A tyrosine on one of the target's helices marks this site, offering an aromatic face for packing and a hydroxyl for hydrogen bonding. Nonpolar side chains and charged groups lie around it, on the same helix and on neighbouring strands and loops. The target is a DUF3303 domain-containing protein from an unclassified Nitrospinota bacterium, possibly one domain of a longer chain, and its partner is a helical minibinder of 93 residues. Every structure and every shift in binding described here is calculated by a model, and none is measured.

Target sequence: MLFYAEFEMLPGIQYETVNSKILSWEREMESKPSNFKILGKYGFYGARKGFFLIETDDTDSFYACIKHFRDVYLWNLKPIHPLTDFIKIKRGKHQ

Starting binder: SSKEEIYKFLSEILEKEGEAGIQKIFQFINKIFNKLDKKSEEDAKIKKNIVELASNIDEVLEELEKESKDPKIAKHLKSLKMVYKVYLKLYED

The predicted pose of the binder on its target:
């Protein structure tokens, strides 16, 4: 399943702190078999906002990721799908 | 409160708007979690009622997924349930 995990940096949080949190999460994930994947991490120009693009079927891993950044980010989580799921695909085959 | 009122509300959205109704259901759920996240300092009774409402929504989403005859709607409800469970875990923590 795919998720658009939108964030806003909490007031007073420095970008250096955010970068440190990202690196520590990546180190944590190197030591684990992964059913959880961050496909990309993006920031919006001119704003203290961005999003992670997440692929997972594991609620516990998803929760652990969101919790890891809870001290630097305010999250807005949205389930998403590829637009190609509905283009020239028979309903019974693609899901 | 009631699961039946929530069920009726959400099922009417799906019946009227189909797949587009998923977006409205998601907005409704987000409003509830925004109220929980505010840490209703005003009244513990209000907070308890919101938590009870949030718990009922999980059960209603499960029922709506099981009853759905459209695989796309069922898939959207499944993804929505996962986001909802992540939010519940964050609140309980």
């Amino acid at each position: 399943m795919l998720f658009y995990a939108e964030f806003e940096m909490l007031p007073g949080i420095q970008y250096e702190t955010v970068n440190s949190k990202i690196l520590s999460w990546e180190r944590e994930m190197e030591s684990k078999p992964s059913n959880f994947k961050i496909l990309g991490k993006y920031g919006f120009y001119g704003a203290r906002k961005g999003f992670f693009l997440i692929e997972t079927d594991d609620t516990d891993s998803f929760y652990a990721c969101i919790k890891h950044f809870r001290d630097v980010y305010l999250w807005n989580l949205k389930p998403i799908h590829p637009l190609t799921d509905f283009i020239k695909i028979k309903r019974g085959k693609h899901q | 409160s009631s699961k039946e009122e929530i069920y009726k509300f959400l099922s009417e959205i799906l019946e009227k708007e189909g797949e587009a109704g998923i977006q409205k259901i998601f907005q409704f759920i987000n409003k509830i979690f925004n109220k929980l996240d505010k840490k209703s300092e005003e009244d513990a009774k209000i907070k308890k009622n919101i938590v009870e409402l949030a718990s009922n929504i999980d059960e209603v989403l499960e029922e709506l997924e099981k009853e759905s005859k459209d695989p796309k709607i069922a898939k959207h409800l499944k993804s929505l349930k996962m986001v909802y469970k992540v939010y519940l875990k964050l609140y309980e923590d």

The binder begins by laying its fourth helix across the target's F3, F62, Y63, I66, L77 and P79, with further contact from its second helix. Each variant makes one change to the running best, initially this starting design.

The first variant, E19→Q, alters a glutamate on the binder's second helix that only grazes the target's F86. If the binder undergoes this change, its complex is predicted to form about as readily. The glutamine rests against F86, and the binder's H76 joins it, while the binder's K72 shifts from F86 to the target's D85. These exchanges may roughly cancel, and the glutamate stays.

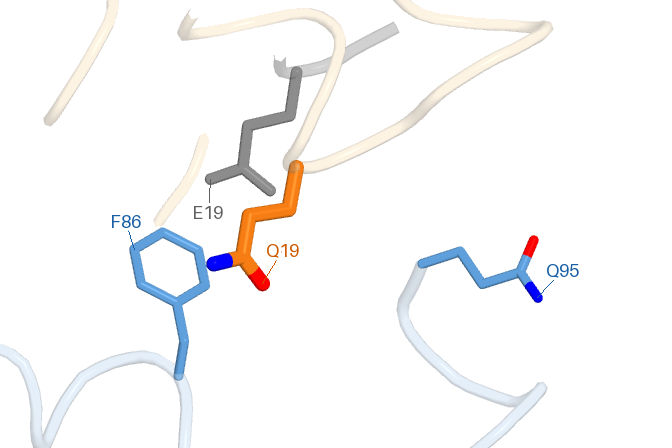
E19→Q near the target's F86 and Q95, with the old side chain in gray, the new one in orange and target residues in blue. Dashes in these pictures mark polar contacts in a single prediction; the discussion ignores those that don't recur across predictions.

M82→N replaces a methionine on the binder's fourth helix that lies against the target's M1, F3, D57, T59 and F62. The sequence containing it is predicted to bind far more loosely, and the model cannot place it reliably. A short, polar amide is probably a poor substitute for a flexible, nonpolar chain beside two phenylalanines. The methionine is kept.

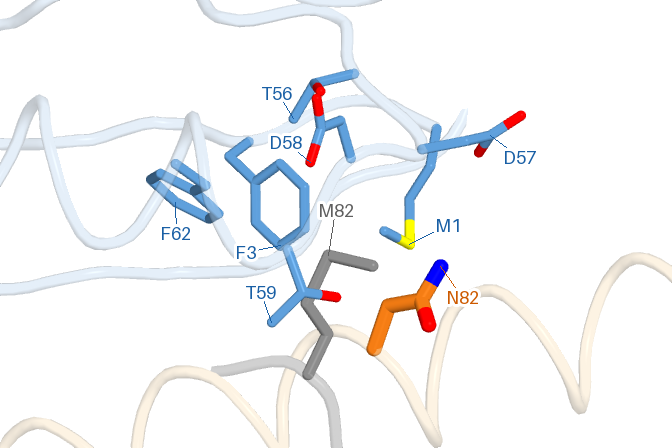
M82→N among the target's M1, F3, D57, T59 and F62.

Near the end of that helix, L90→Y replaces a leucine that touches the target's Y63, I66, K67 and R70. Swap in the tyrosine and the binder is expected to end up stronger. The ring lies against I66 and R70, and the leucine's backbone hydrogen bond to R70 survives. Farther away, the binder's Q23 gains a hydrogen bond to the target's H81, and its L80 meets the target's P79, though some other contacts lapse. The benefit may come partly from a reseating of the whole binder. This variant becomes the running best.

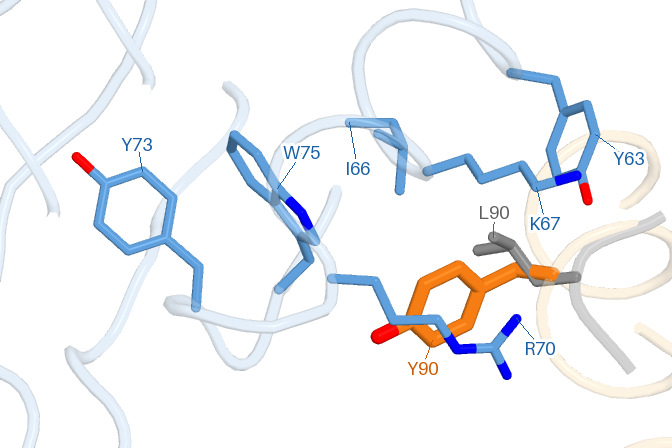
L90→Y beside the target's Y63, I66, K67 and R70.

S79→A removes the hydroxyl from a fourth-helix serine that now touches the target's M1. With this change, the modelled complex forms much less readily. The alanine contacts the target's P79 instead, and the binder loses the links from Q23 to H81 and from L80 to P79, although its K75 gains a salt bridge to D85. The serine may help set how the helix sits, and it is retained.

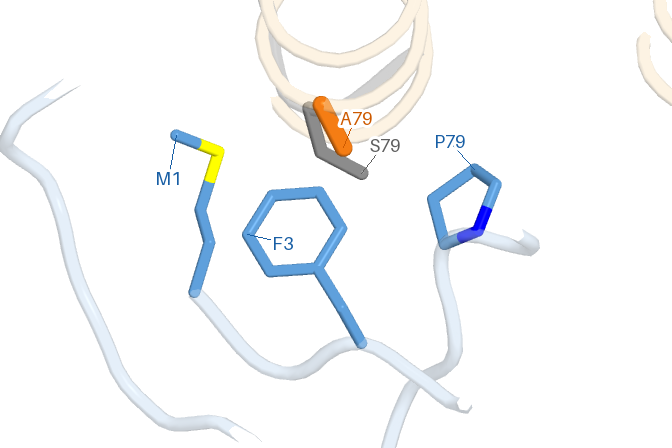
S79→A with the target's M1, F3 and P79.

Y90→F takes the hydroxyl off the binder's tyrosine, which rests on the target's I66 and R70. The resulting sequence binds far more loosely in the prediction, with no dependable docked arrangement. The contacts do not explain this: the hydroxyl has no identified partner on the target, and leucine manages without one. Tyrosine stays.

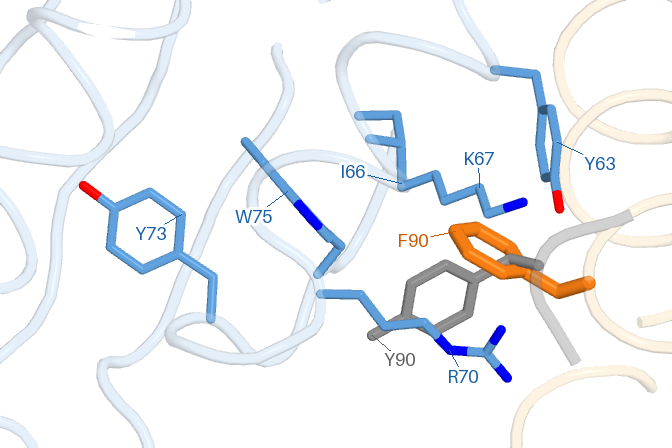
Y90→F near the target's Y63, I66 and R70.

K89→L replaces a fourth-helix lysine that forms a salt bridge with the target's D60 and leans on Y63. Put leucine here and the binder is predicted to be much weaker. It still touches Y63 and adds a backbone hydrogen bond to it, but the charge pair is gone. That loss may contribute in this design, though one comparison cannot show that the bridge is required. The change is dropped.

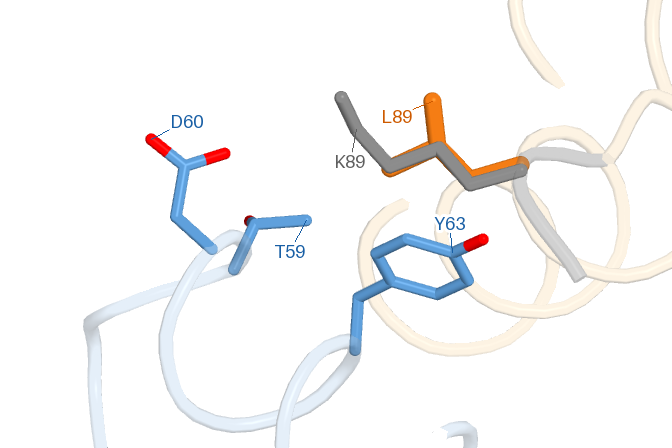
K89→L beside the target's T59, D60 and Y63.

Y90→H puts a smaller, more polar ring in place of the binder's tyrosine against the target's I66 and R70. If the binder takes this change, its complex is expected to form far less readily, and no trustworthy placement emerges. Histidine may cover the nonpolar I66 less well than tyrosine or leucine. The running best is unchanged.

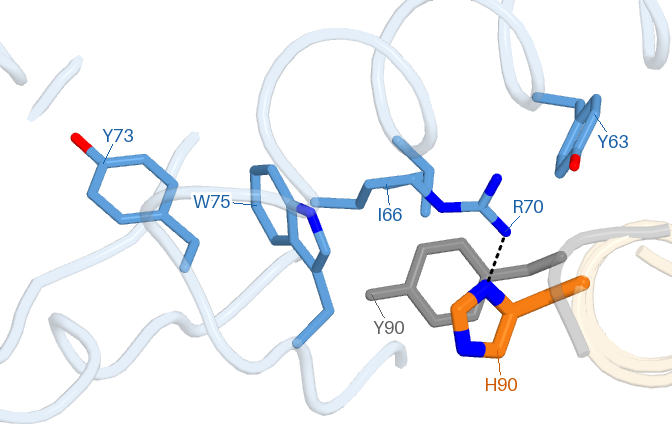
Y90→H near the target's Y63, I66 and R70.

M82→K exchanges the binder's methionine, in contact with the target's M1, F3, D57, D58, T59 and F62, for a charged chain of similar length. This sequence is computed to bind much more loosely, and its position on the target is uncertain. The nearby aspartates might seem to invite a lysine, but the likelier reading, consistent with asparagine, is that F3 and F62 favor a nonpolar neighbour. Methionine remains.

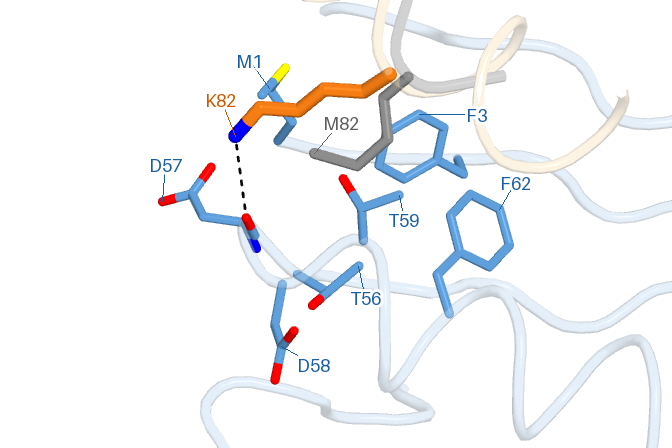
M82→K among the target's M1, F3, D57, D58, T59 and F62.

Y90→A cuts the binder's side chain on the target's I66 and R70 back to a methyl group. Swap in alanine and the prediction is a far weaker binder, without a settled binding geometry. Alanine could still make the backbone hydrogen bond, so side-chain bulk probably matters too, although phenylalanine shows that bulk is not enough. Tyrosine is kept.

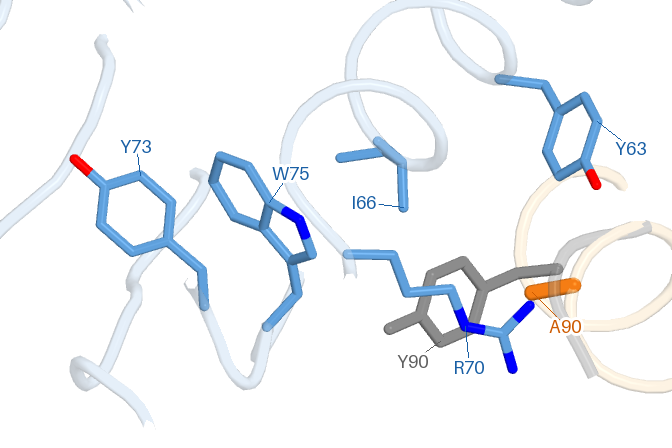
Y90→A near the target's Y63, I66 and R70.

D93→N neutralizes the side chain of the binder's terminal aspartate, which hydrogen bonds to the target's Y63 and pairs with K67. With this change, the complex is predicted to form less readily. The asparagine only brushes Y63 and R70. Because the two side chains are nearly the same shape, the missing charge is the likely cause, and aspartate stays.

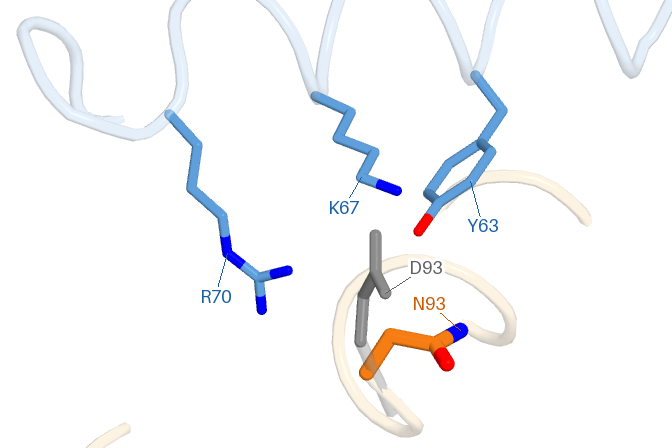
D93→N with the target's Y63, K67 and R70.

V86→S alters a fourth-helix valine nestled among the target's F62, Y63, I66 and L77. The serine-containing sequence is expected to bind far more loosely, and the model finds no convincing way to dock it. Serine would probably leave a gap and bury a hydroxyl in largely nonpolar surroundings. The valine is retained.

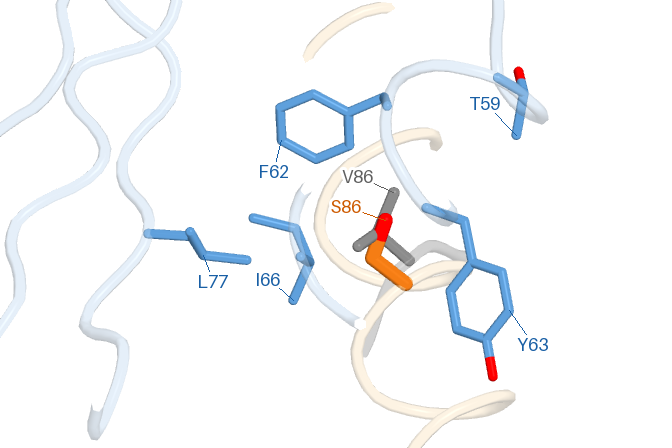
V86→S among the target's F62, Y63, I66 and L77.

E41→L replaces a glutamate in a binder loop that forms a salt bridge with the target's R70 in the running best. With leucine swapped in, the binder ends up much weaker in the model. The new side chain makes no lasting contact with the target, presumably because it offers the arginine neither a countercharge nor a hydrogen bond. Glutamate stays.

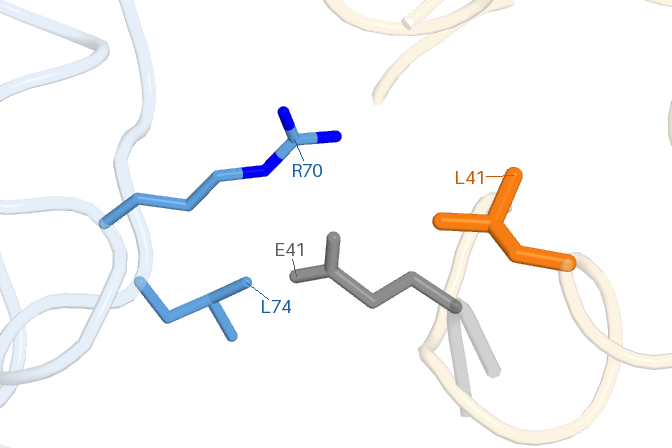
E41→L near the target's R70 and L74.

L80→I moves the branch point of a fourth-helix side chain that touches the target's P79. If the binder undergoes this change, its complex is predicted to form more readily. Isoleucine keeps the proline contact, and the binder's distant D93 now also rests against the target's Y63. A subtly better fit is plausible, but the contacts say little about why. The running best now carries both I80 and Y90.

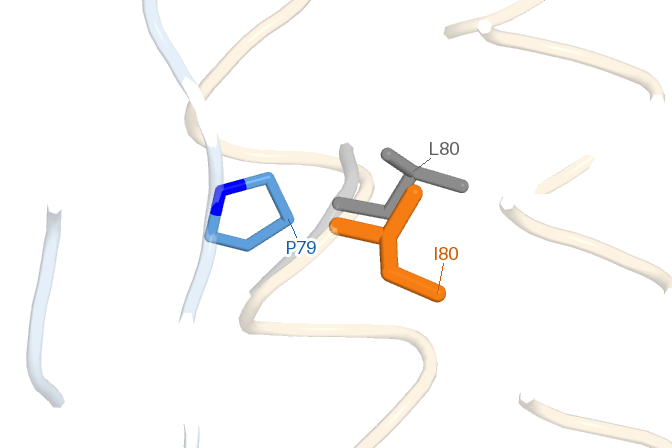
L80→I against the target's P79.

K89→L is tried on this updated binder, where the lysine touches the target's T59 and Y63 and pairs with D60. The sequence containing it is computed to bind about as tightly as the running best. Leucine retains only the Y63 contact. The same change was very costly before L80→I, so the value of the salt bridge seems to depend on context, for reasons the contacts leave unclear. With no gain, lysine stays.

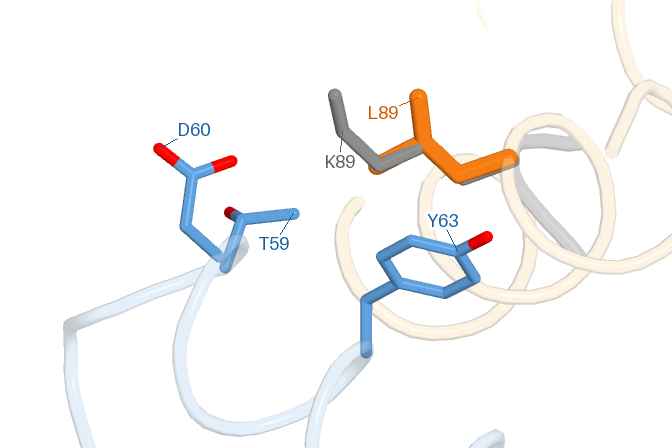
K89→L in the I80 binder, beside the target's T59, D60 and Y63.

F26→W enlarges a ring on the binder's second helix that rests on the target's P79. Swap in tryptophan and the binder is predicted to end up stronger. The indole reaches both P79 and K78, probably because its broad face can cover the proline ring and the lysine's hydrocarbon stem together. W26 joins I80 and Y90 in the running best.

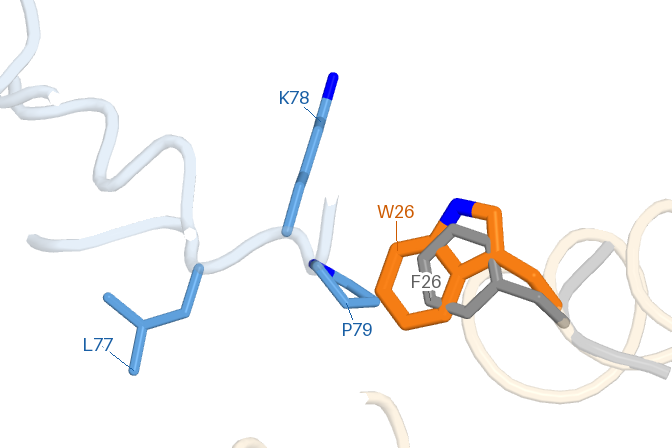
F26→W beside the target's L77, K78 and P79.

Y87→S shortens a fourth-helix tyrosine that lies against the target's L77 and hydrogen bonds to its backbone. With this change, the modelled complex forms far less readily. Serine scarcely reaches L77, and the binder also loses contacts from K39 to L74, I80 to P79 and K89 to T59. A hydroxyl apparently helps only if the side chain can carry it to the target's strand. Tyrosine is kept.

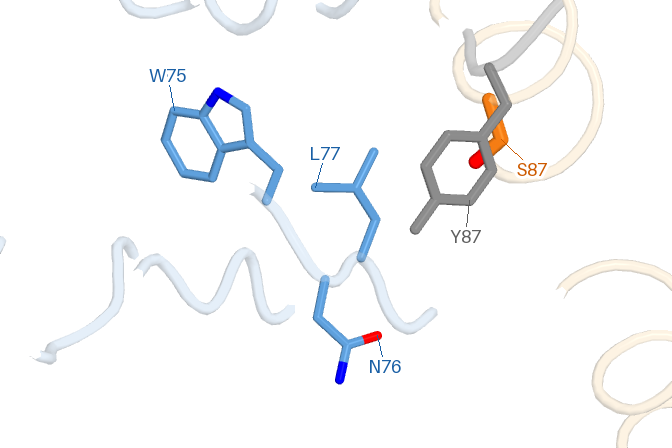
Y87→S beside the target's W75, N76 and L77.

Y87→V gives the same binder position a small nonpolar side chain in place of the ring and hydroxyl that engage the target's L77. This sequence is predicted to bind much more loosely. Valine hardly meets L77, and the binder's I22, Q23 and K39 lose their contacts with the target's F86, H81 and L74. Reach seems important, though neither replacement separates the ring's contribution from the hydrogen bond's. Tyrosine again stays.

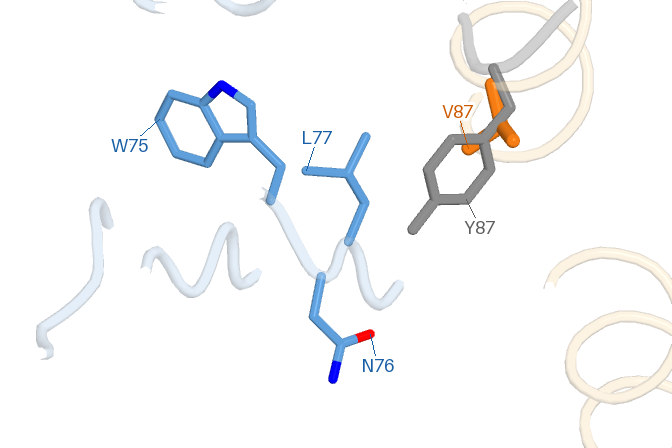
Y87→V beside the target's W75, N76 and L77.

Y90→R introduces a positive charge where the binder's tyrosine now touches the target's Y63, I66 and R70. Swap in arginine and the binder is expected to be far weaker. It makes only glancing contact with Y63, and the binder's K39 leaves the target's L74. Repulsion from the target's K67 and R70 may compound the lost packing. The change is not carried forward.

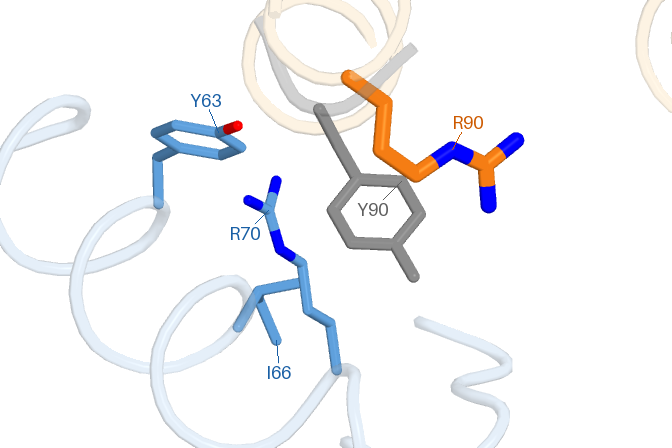
Y90→R near the target's Y63, I66 and R70.

The best design overall combines L90→Y, L80→I and F26→W. It is predicted to bind far better than the starting design, and the model is confident of its interface.

Final binder: SSKEEIYKFLSEILEKEGEAGIQKIWQFINKIFNKLDKKSEEDAKIKKNIVELASNIDEVLEELEKESKDPKIAKHLKSIKMVYKVYLKYYED

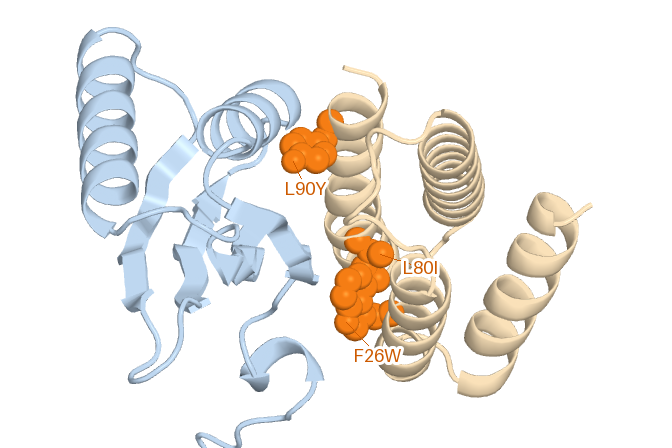
The whole final complex, with the target in pale blue, the binder in pale orange and the side chains changed from the start as orange spheres.

For this target, the predictions favor a nonpolar core on the binder's fourth helix: methionine at 82 against the target's F3 and F62, and valine at 86 among F62, Y63, I66 and L77. They favor tyrosine at binder position 87, long enough to reach the backbone of the target's L77, and tyrosine at 90 against I66 and R70, where leucine is the only workable alternative seen. Around the target's P79 they prefer tryptophan at binder position 26 and isoleucine at 80, with serine kept at 79.

At the rim, they favor acidic side chains at binder positions 41 and 93, facing the target's R70 and K67. Lysine at 89, opposite the target's D60, is the safer choice though not always needed, and position 19 accepts glutamate or glutamine. The changes they advise against are polar or charged groups in the core, short side chains at 87 or 90, and removal of the rim's negative charges. Even near matches, such as phenylalanine for the binder's Y90 or alanine for its S79, carry large predicted costs.